# Tuning a minibinder against a MarR family regulator

The starting design is a helical minibinder of 64 residues, set against a bacterial DNA-binding transcriptional regulator of the MarR family.

Target: MHTSRGIKTASPSSDQLNDCNCTALRKASRRLSQLYDSALAPTGLKSTQYSILSEISRWTETPPTVRQLADALVMDRSTLGHNLRPLERDQLVSMAGVETDRRRRHVGLTQKGVATFAEAKKLWRTAQNHFEKRFGASQSAELRGILLGIAADGAFAQPMSASASTR

Starting design: MTIEELLTELLDATGASAAKKKKFFNFFSDQYAKFVVLHGLSNDDAAAKVRKQFEANKPEYFKQ

The binder's second helix lies across the target's strands and neighbouring helices. Binder Phe27 rests on the strands, while Val37 and Leu38 meet the helix bearing target Val114. The binder's third helix follows the target loop from Thr60 to Pro63.

All structures and mutation effects here are computational predictions, not measurements. Every mutation is made in the binder and judged against the working design, the best so far.

## Design 1: Y61S

The binder bearing Y61S is predicted to hold the target less well than the starting design. Tyr61 lies against target Gly97 and His106, which the short serine only grazes. The ring probably supplies useful packing, and it stays.

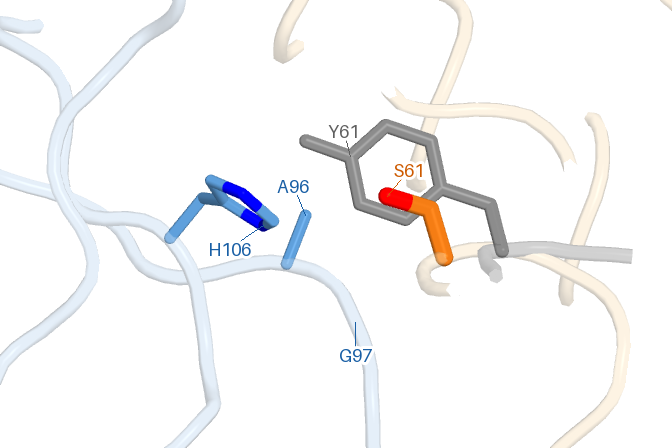
Y61S beside target Ala96, Gly97 and His106, with the old side chain gray, the new one orange and target residues blue. Throughout, dashed lines are the polar contacts of just the one model drawn; the discussion ignores those that don't recur across predictions.

## Design 2: D30Y

Next comes D30Y, and predicted binding declines steeply. Asp30 sits against target Thr110 and hydrogen-bonds to the Gln111 backbone. With tyrosine, no reliable binding arrangement emerges, perhaps because a bulky ring cannot replace a compact acceptor. Asp30 is retained.

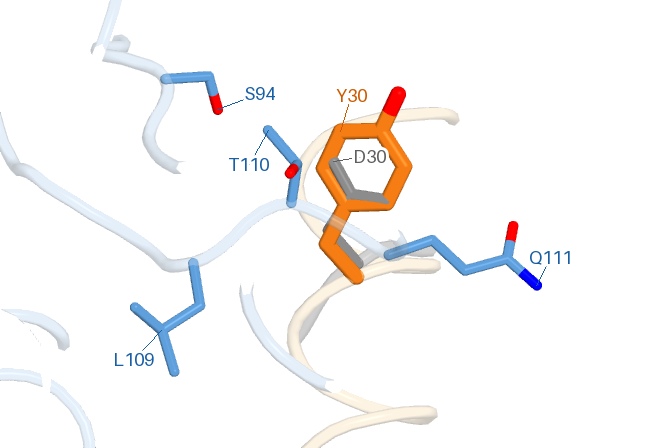
D30Y near target Leu109, Thr110 and Gln111.

## Design 3: K23Y and Q53E

When K23Y and Q53E are introduced, the modelled complex is far weaker and its geometry uncertain. Lys23 originally forms a salt bridge with target Glu99, while Gln53 hydrogen-bonds to the Thr60 backbone and packs along Glu61 to Pro63. Either mutation could be responsible, and neither is kept.

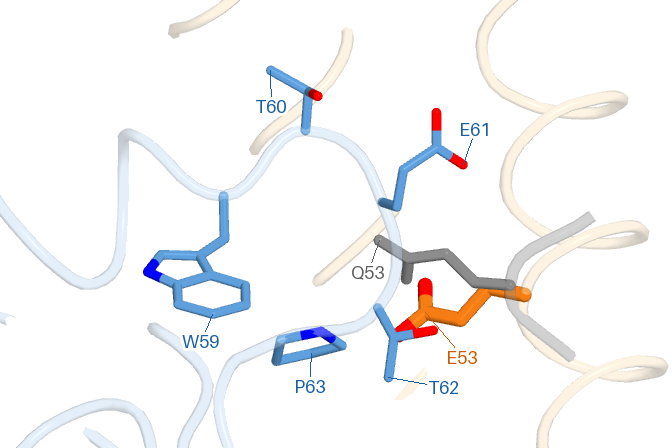
Q53E beside the target loop from Trp59 to Pro63.

## Design 4: F27M

F27M is predicted to make the binder greatly inferior, with no dependable placement on the target. Phe27 covers target Pro63, Met95, Ala96 and His106 to Gly108. Methionine is also hydrophobic but presumably cannot reproduce that broad, flat contact, so Phe27 remains.

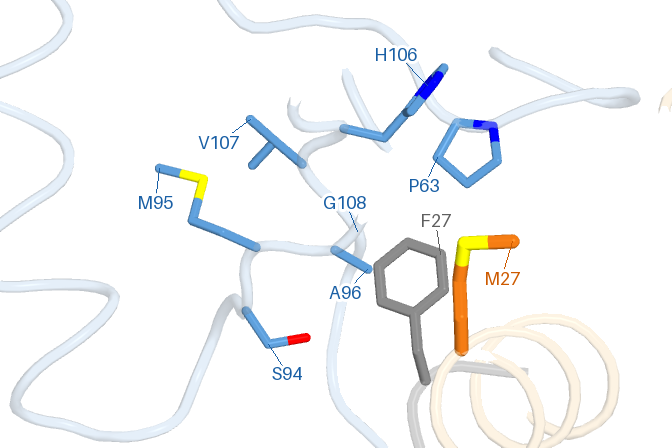
F27M among target Pro63, Ser94 to Ala96 and His106 to Gly108.

## Design 5: K23E

The K23E variant is expected to engage the target more strongly. It gives up the salt bridge to target Glu99 and brings a like charge near that residue. In exchange, Glu23 packs on Ala96, hydrogen-bonds to the Gly97 backbone and pairs with Arg105. Binder Lys20 also bonds to the Gly97 backbone, although Tyr61 loses contact there. The gains apparently outweigh the repulsion, and this becomes the working design.

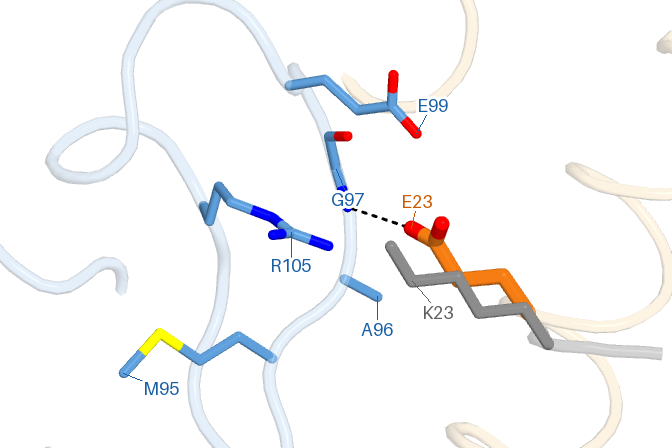
K23E near target Ala96, Gly97, Glu99 and Arg105.

## Design 6: K34R

K34R brings a large loss in predicted affinity. Lys34 contacts target Ser57 and the Trp59 backbone. Arginine keeps the Trp59 bond and adds the Glu61 backbone and Val114, but leaves Ser57. Meanwhile, binder Phe27 loses target Val107 and Gly108, and Lys20 loses Gly97. The larger side chain may shift the binder off better contacts, and it is discarded.

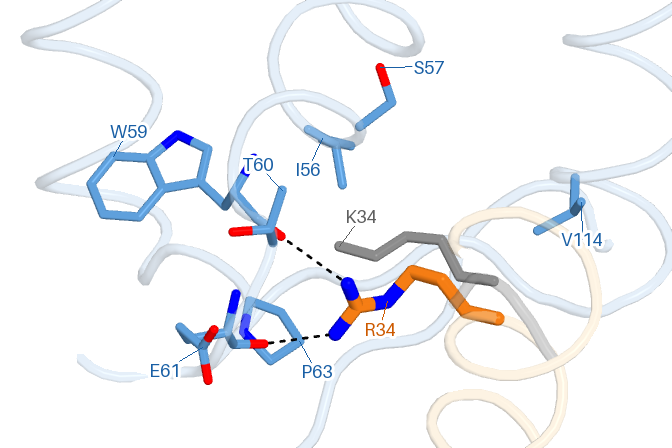
K34R near target Ser57, Trp59, Glu61 and Val114.

## Design 7: L38F

The binder bearing L38F is predicted to stick far less well, and its position becomes uncertain. Leu38 nestles against Val114, Phe117 and Ala118 on a target helix. Phenylalanine keeps the hydrophobic character, so size or shape is the likely obstacle. Leu38 stays.

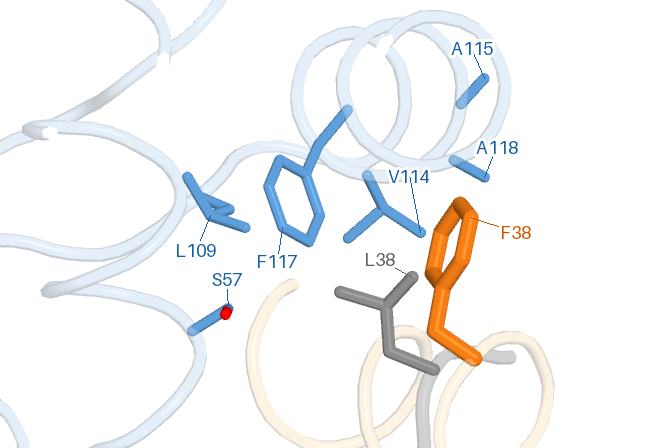
L38F, laid onto the earlier design's pose, near target Val114, Phe117 and Ala118.

## Design 8: E23A

The next mutation is E23A, and computed binding declines. Alanine makes no lasting contact, giving up target Ala96, Gly97 and Arg105, and binder Lys20 loses its Gly97 bond. Relief from the like charge of target Glu99 seems insufficient compensation, so Glu23 is kept.

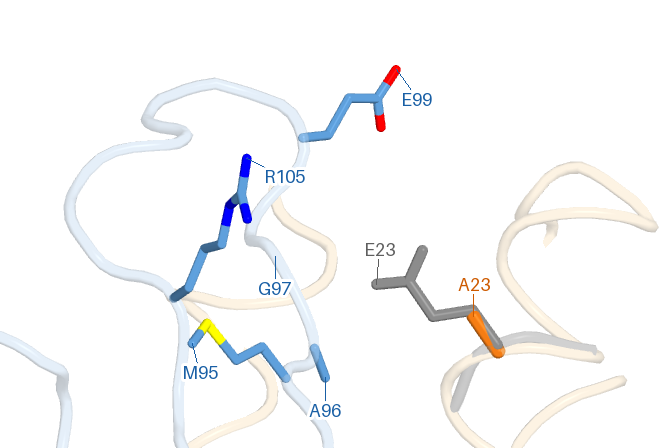
E23A near target Ala96, Gly97, Glu99 and Arg105.

## Design 9: F35L

When F35L is introduced, the predicted complex is about as tight as before. Leucine packs on target Thr60 as phenylalanine does, suggesting that aromaticity is unnecessary here. The binder gains some contacts elsewhere but loses the bond from Lys20 to target Gly97. The working design keeps Phe35.

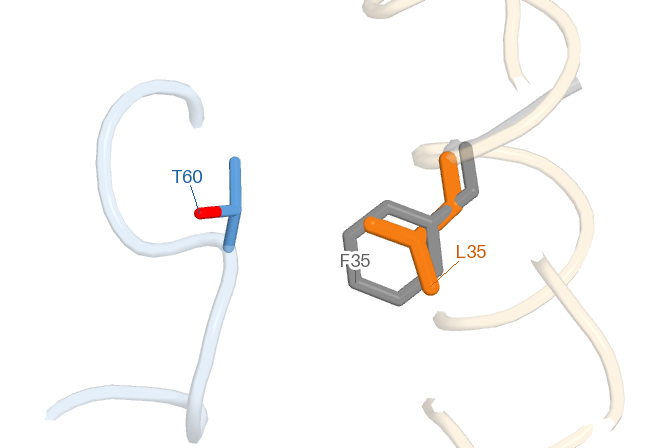
F35L beside target Thr60.

## Design 10: F35Q

F35Q is expected to make the binder inferior. Glutamine replaces packing on target Thr60 with a hydrogen bond to its backbone. Binder Gln53 loses its own bond to that backbone, although Gln31 gains one to target Leu109. Together with the leucine result, this suggests that position 35 prefers nonpolar contact. Phe35 remains.

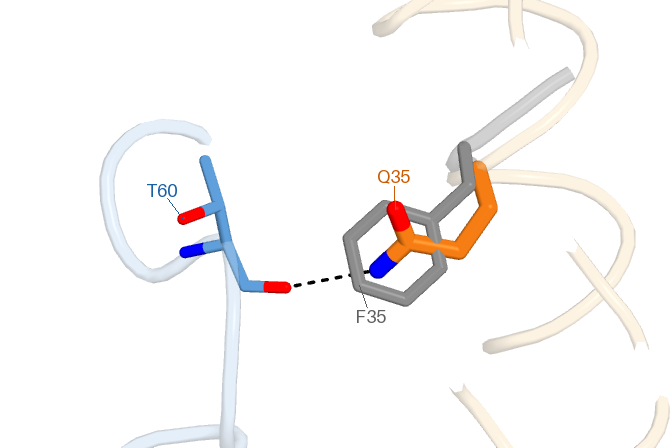
F35Q beside target Thr60.

## Design 11: F27K

The F27K variant is predicted to engage the target far more weakly, with no well-defined docking. Lysine removes the ring from the patch around target Ala96 and Val107 and introduces a charge that would be costly to bury. Since uncharged methionine also fares badly, the missing ring may be explanation enough. Phe27 stays.

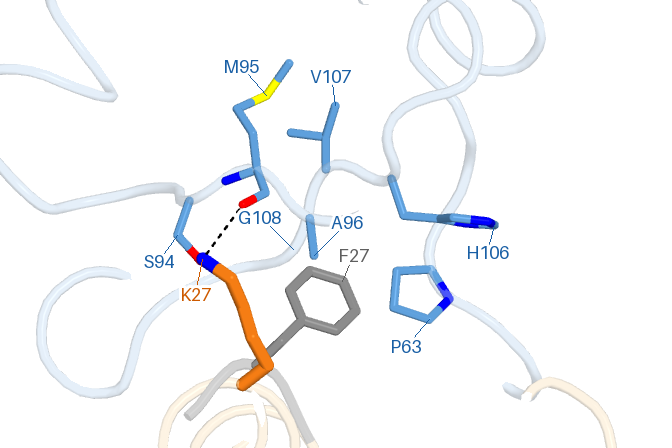
F27K among target Pro63, Ser94 to Ala96 and His106 to Gly108.

## Design 12: S29V and K58Y

S29V with K58Y gives a gain in predicted affinity. Neither original residue contacts the target consistently. Val29 just brushes target Gln111, whereas Tyr58, in a binder loop, packs on Val98 and His106 and hydrogen-bonds to the latter. Binder Asn57 gains a backbone bond to target Arg104, while Glu23 no longer pairs with Arg105 or lies close to Glu99.

The tyrosine has the more extensive contacts, but the two contributions cannot be separated. Both mutations enter the working design.

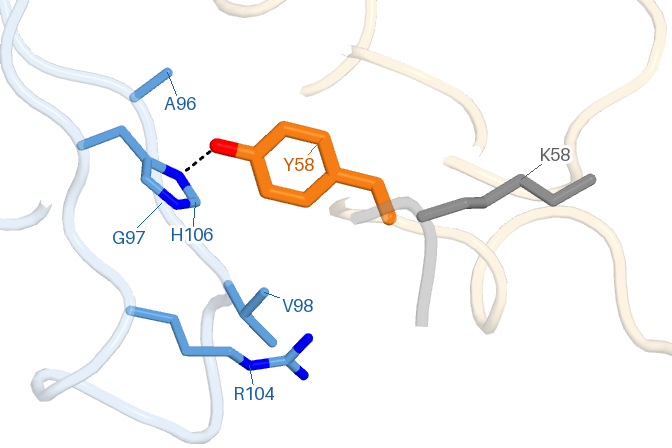
K58Y near target Val98, Arg104 and His106.

## Design 13: K34M

The binder bearing K34M is predicted to grip the target better. In the working design, Lys34 packs on target Ser57 and Val114 and bonds to the Trp59 backbone. Methionine keeps only Ser57, so contacts alone do not explain the gain. A slender, neutral side chain may be easier to bury here than lysine or arginine. Met34 is carried forward.

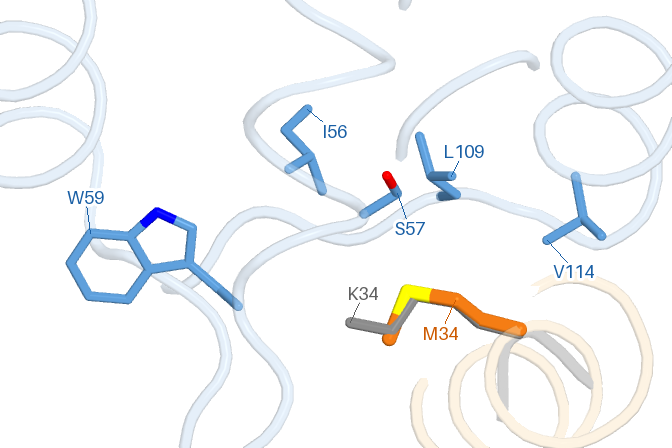
K34M near target Ser57, Trp59 and Val114.

## Design 14: Q53Y

With Q53Y, predicted binding falls sharply. Tyrosine keeps target Thr62 and Pro63 and adds a hydrogen bond to His106, but abandons Thr60 and Glu61. Binder Met34 moves from target Ser57 to Leu109, Phe35 leaves Thr60, and Leu38 loses Ala118. The ring appears to displace the binder's second helix, and Gln53 is retained.

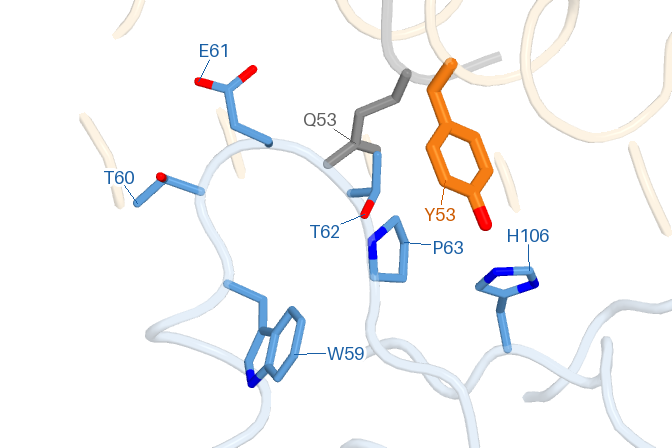
Q53Y near target Thr60 to Pro63 and His106.

## Design 15: F27W and D30T

When F27W and D30T are introduced, the modelled complex is much weaker and cannot be placed with confidence. Tryptophan may crowd the target strands where Phe27 fits, and threonine may fail to replace Asp30's bond to the target Gln111 backbone. Their separate effects are unknown, and both are dropped.

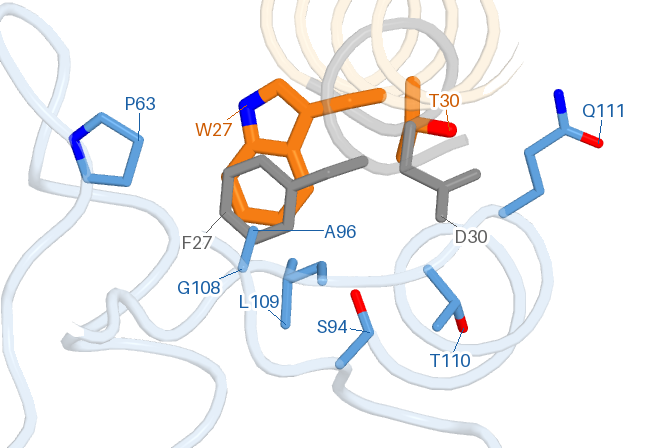
F27W and D30T near target Pro63, Ala96 and Gly108 to Gln111.

## Design 16: K49Y and K52Y

K49Y with K52Y is expected to leave the binder inferior. Tyr49 preserves packing on target Thr60 but cannot form Lys49's salt bridge with Glu61. Lys52 only skims Glu61, and Tyr52 finds no stable partner. Losing positive charge near this glutamate is a plausible cause, although neither mutation is tested alone. Both lysines stay.

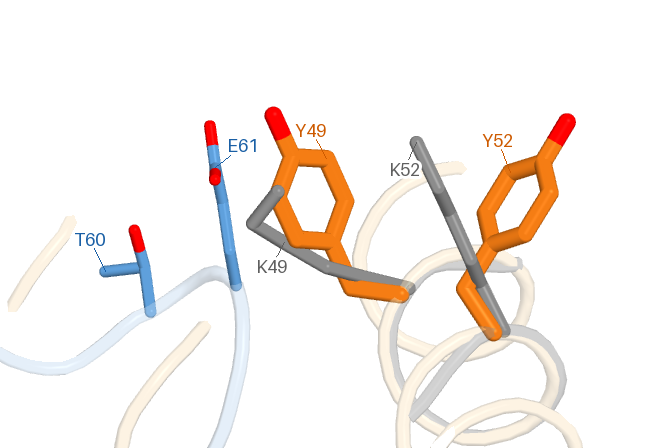
K49Y and K52Y near target Thr60 and Glu61.

## Design 17: E23K

The E23K variant is predicted to engage the target less strongly. The restored lysine scarcely reaches target Met95 and Ala96 and does not recover its original salt bridge. Glu23's bond to the Gly97 backbone disappears, as do binder Lys20's contacts with Gly97 and Glu99. Because the Arg105 pairing is already absent, glutamate's advantage probably lies in these contacts around Gly97. Glu23 is kept.

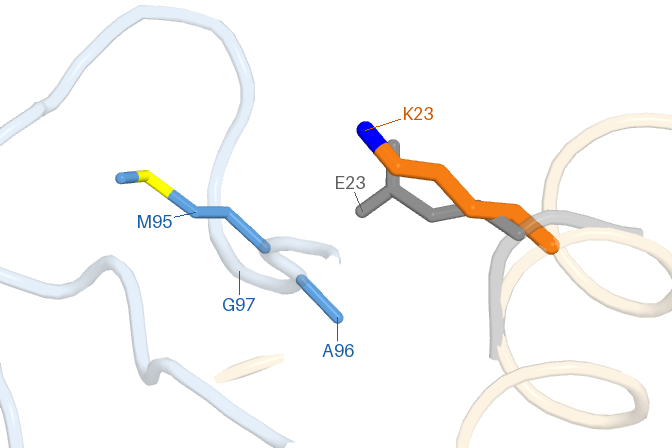
E23K near target Met95, Ala96 and Gly97.

## What this target wants from a binder

The best overall is design 13, carrying K23E, S29V, K34M and K58Y. It is predicted to bind far better than the starting design, and its interface is modelled with confidence.

Final design: MTIEELLTELLDATGASAAKKKEFFNFFVDQYAMFVVLHGLSNDDAAAKVRKQFEANYPEYFKQ

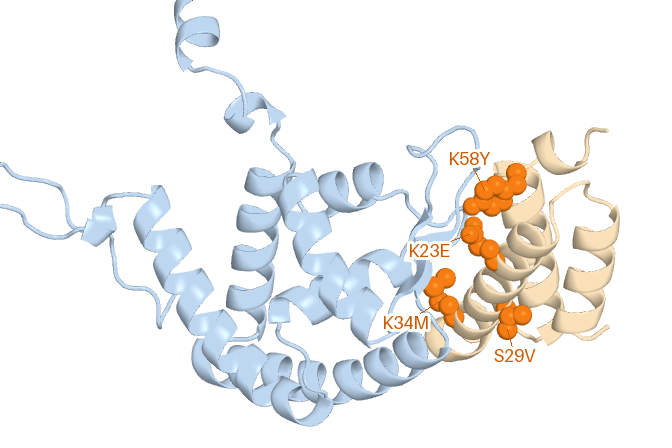
The final complex, with the target pale blue, the binder pale orange and side chains that differ from the start as orange spheres.

The predictions favor a closely fitted hydrophobic centre, with binder Phe27 on the target's strands and Leu38 against its helix. Nearby, they prefer neutral methionine at binder position 34 and a nonpolar residue, phenylalanine or leucine, at 35.

Around this centre, they favor polar side chains that reach the target backbone: Glu23 to Gly97, Asp30 to Gln111 and Gln53 to Thr60. They also support keeping the binder's lysines near target Glu61, retaining Tyr61, and adding Tyr58 beside target His106, though Tyr58 is tested only alongside Val29.

The predictions argue against replacing binder Phe27, adding bulk at positions 30, 38 or 53, and placing arginine at 34 or glutamine at 35. A new hydrogen bond appears to be worth little if making it disturbs the surrounding fit.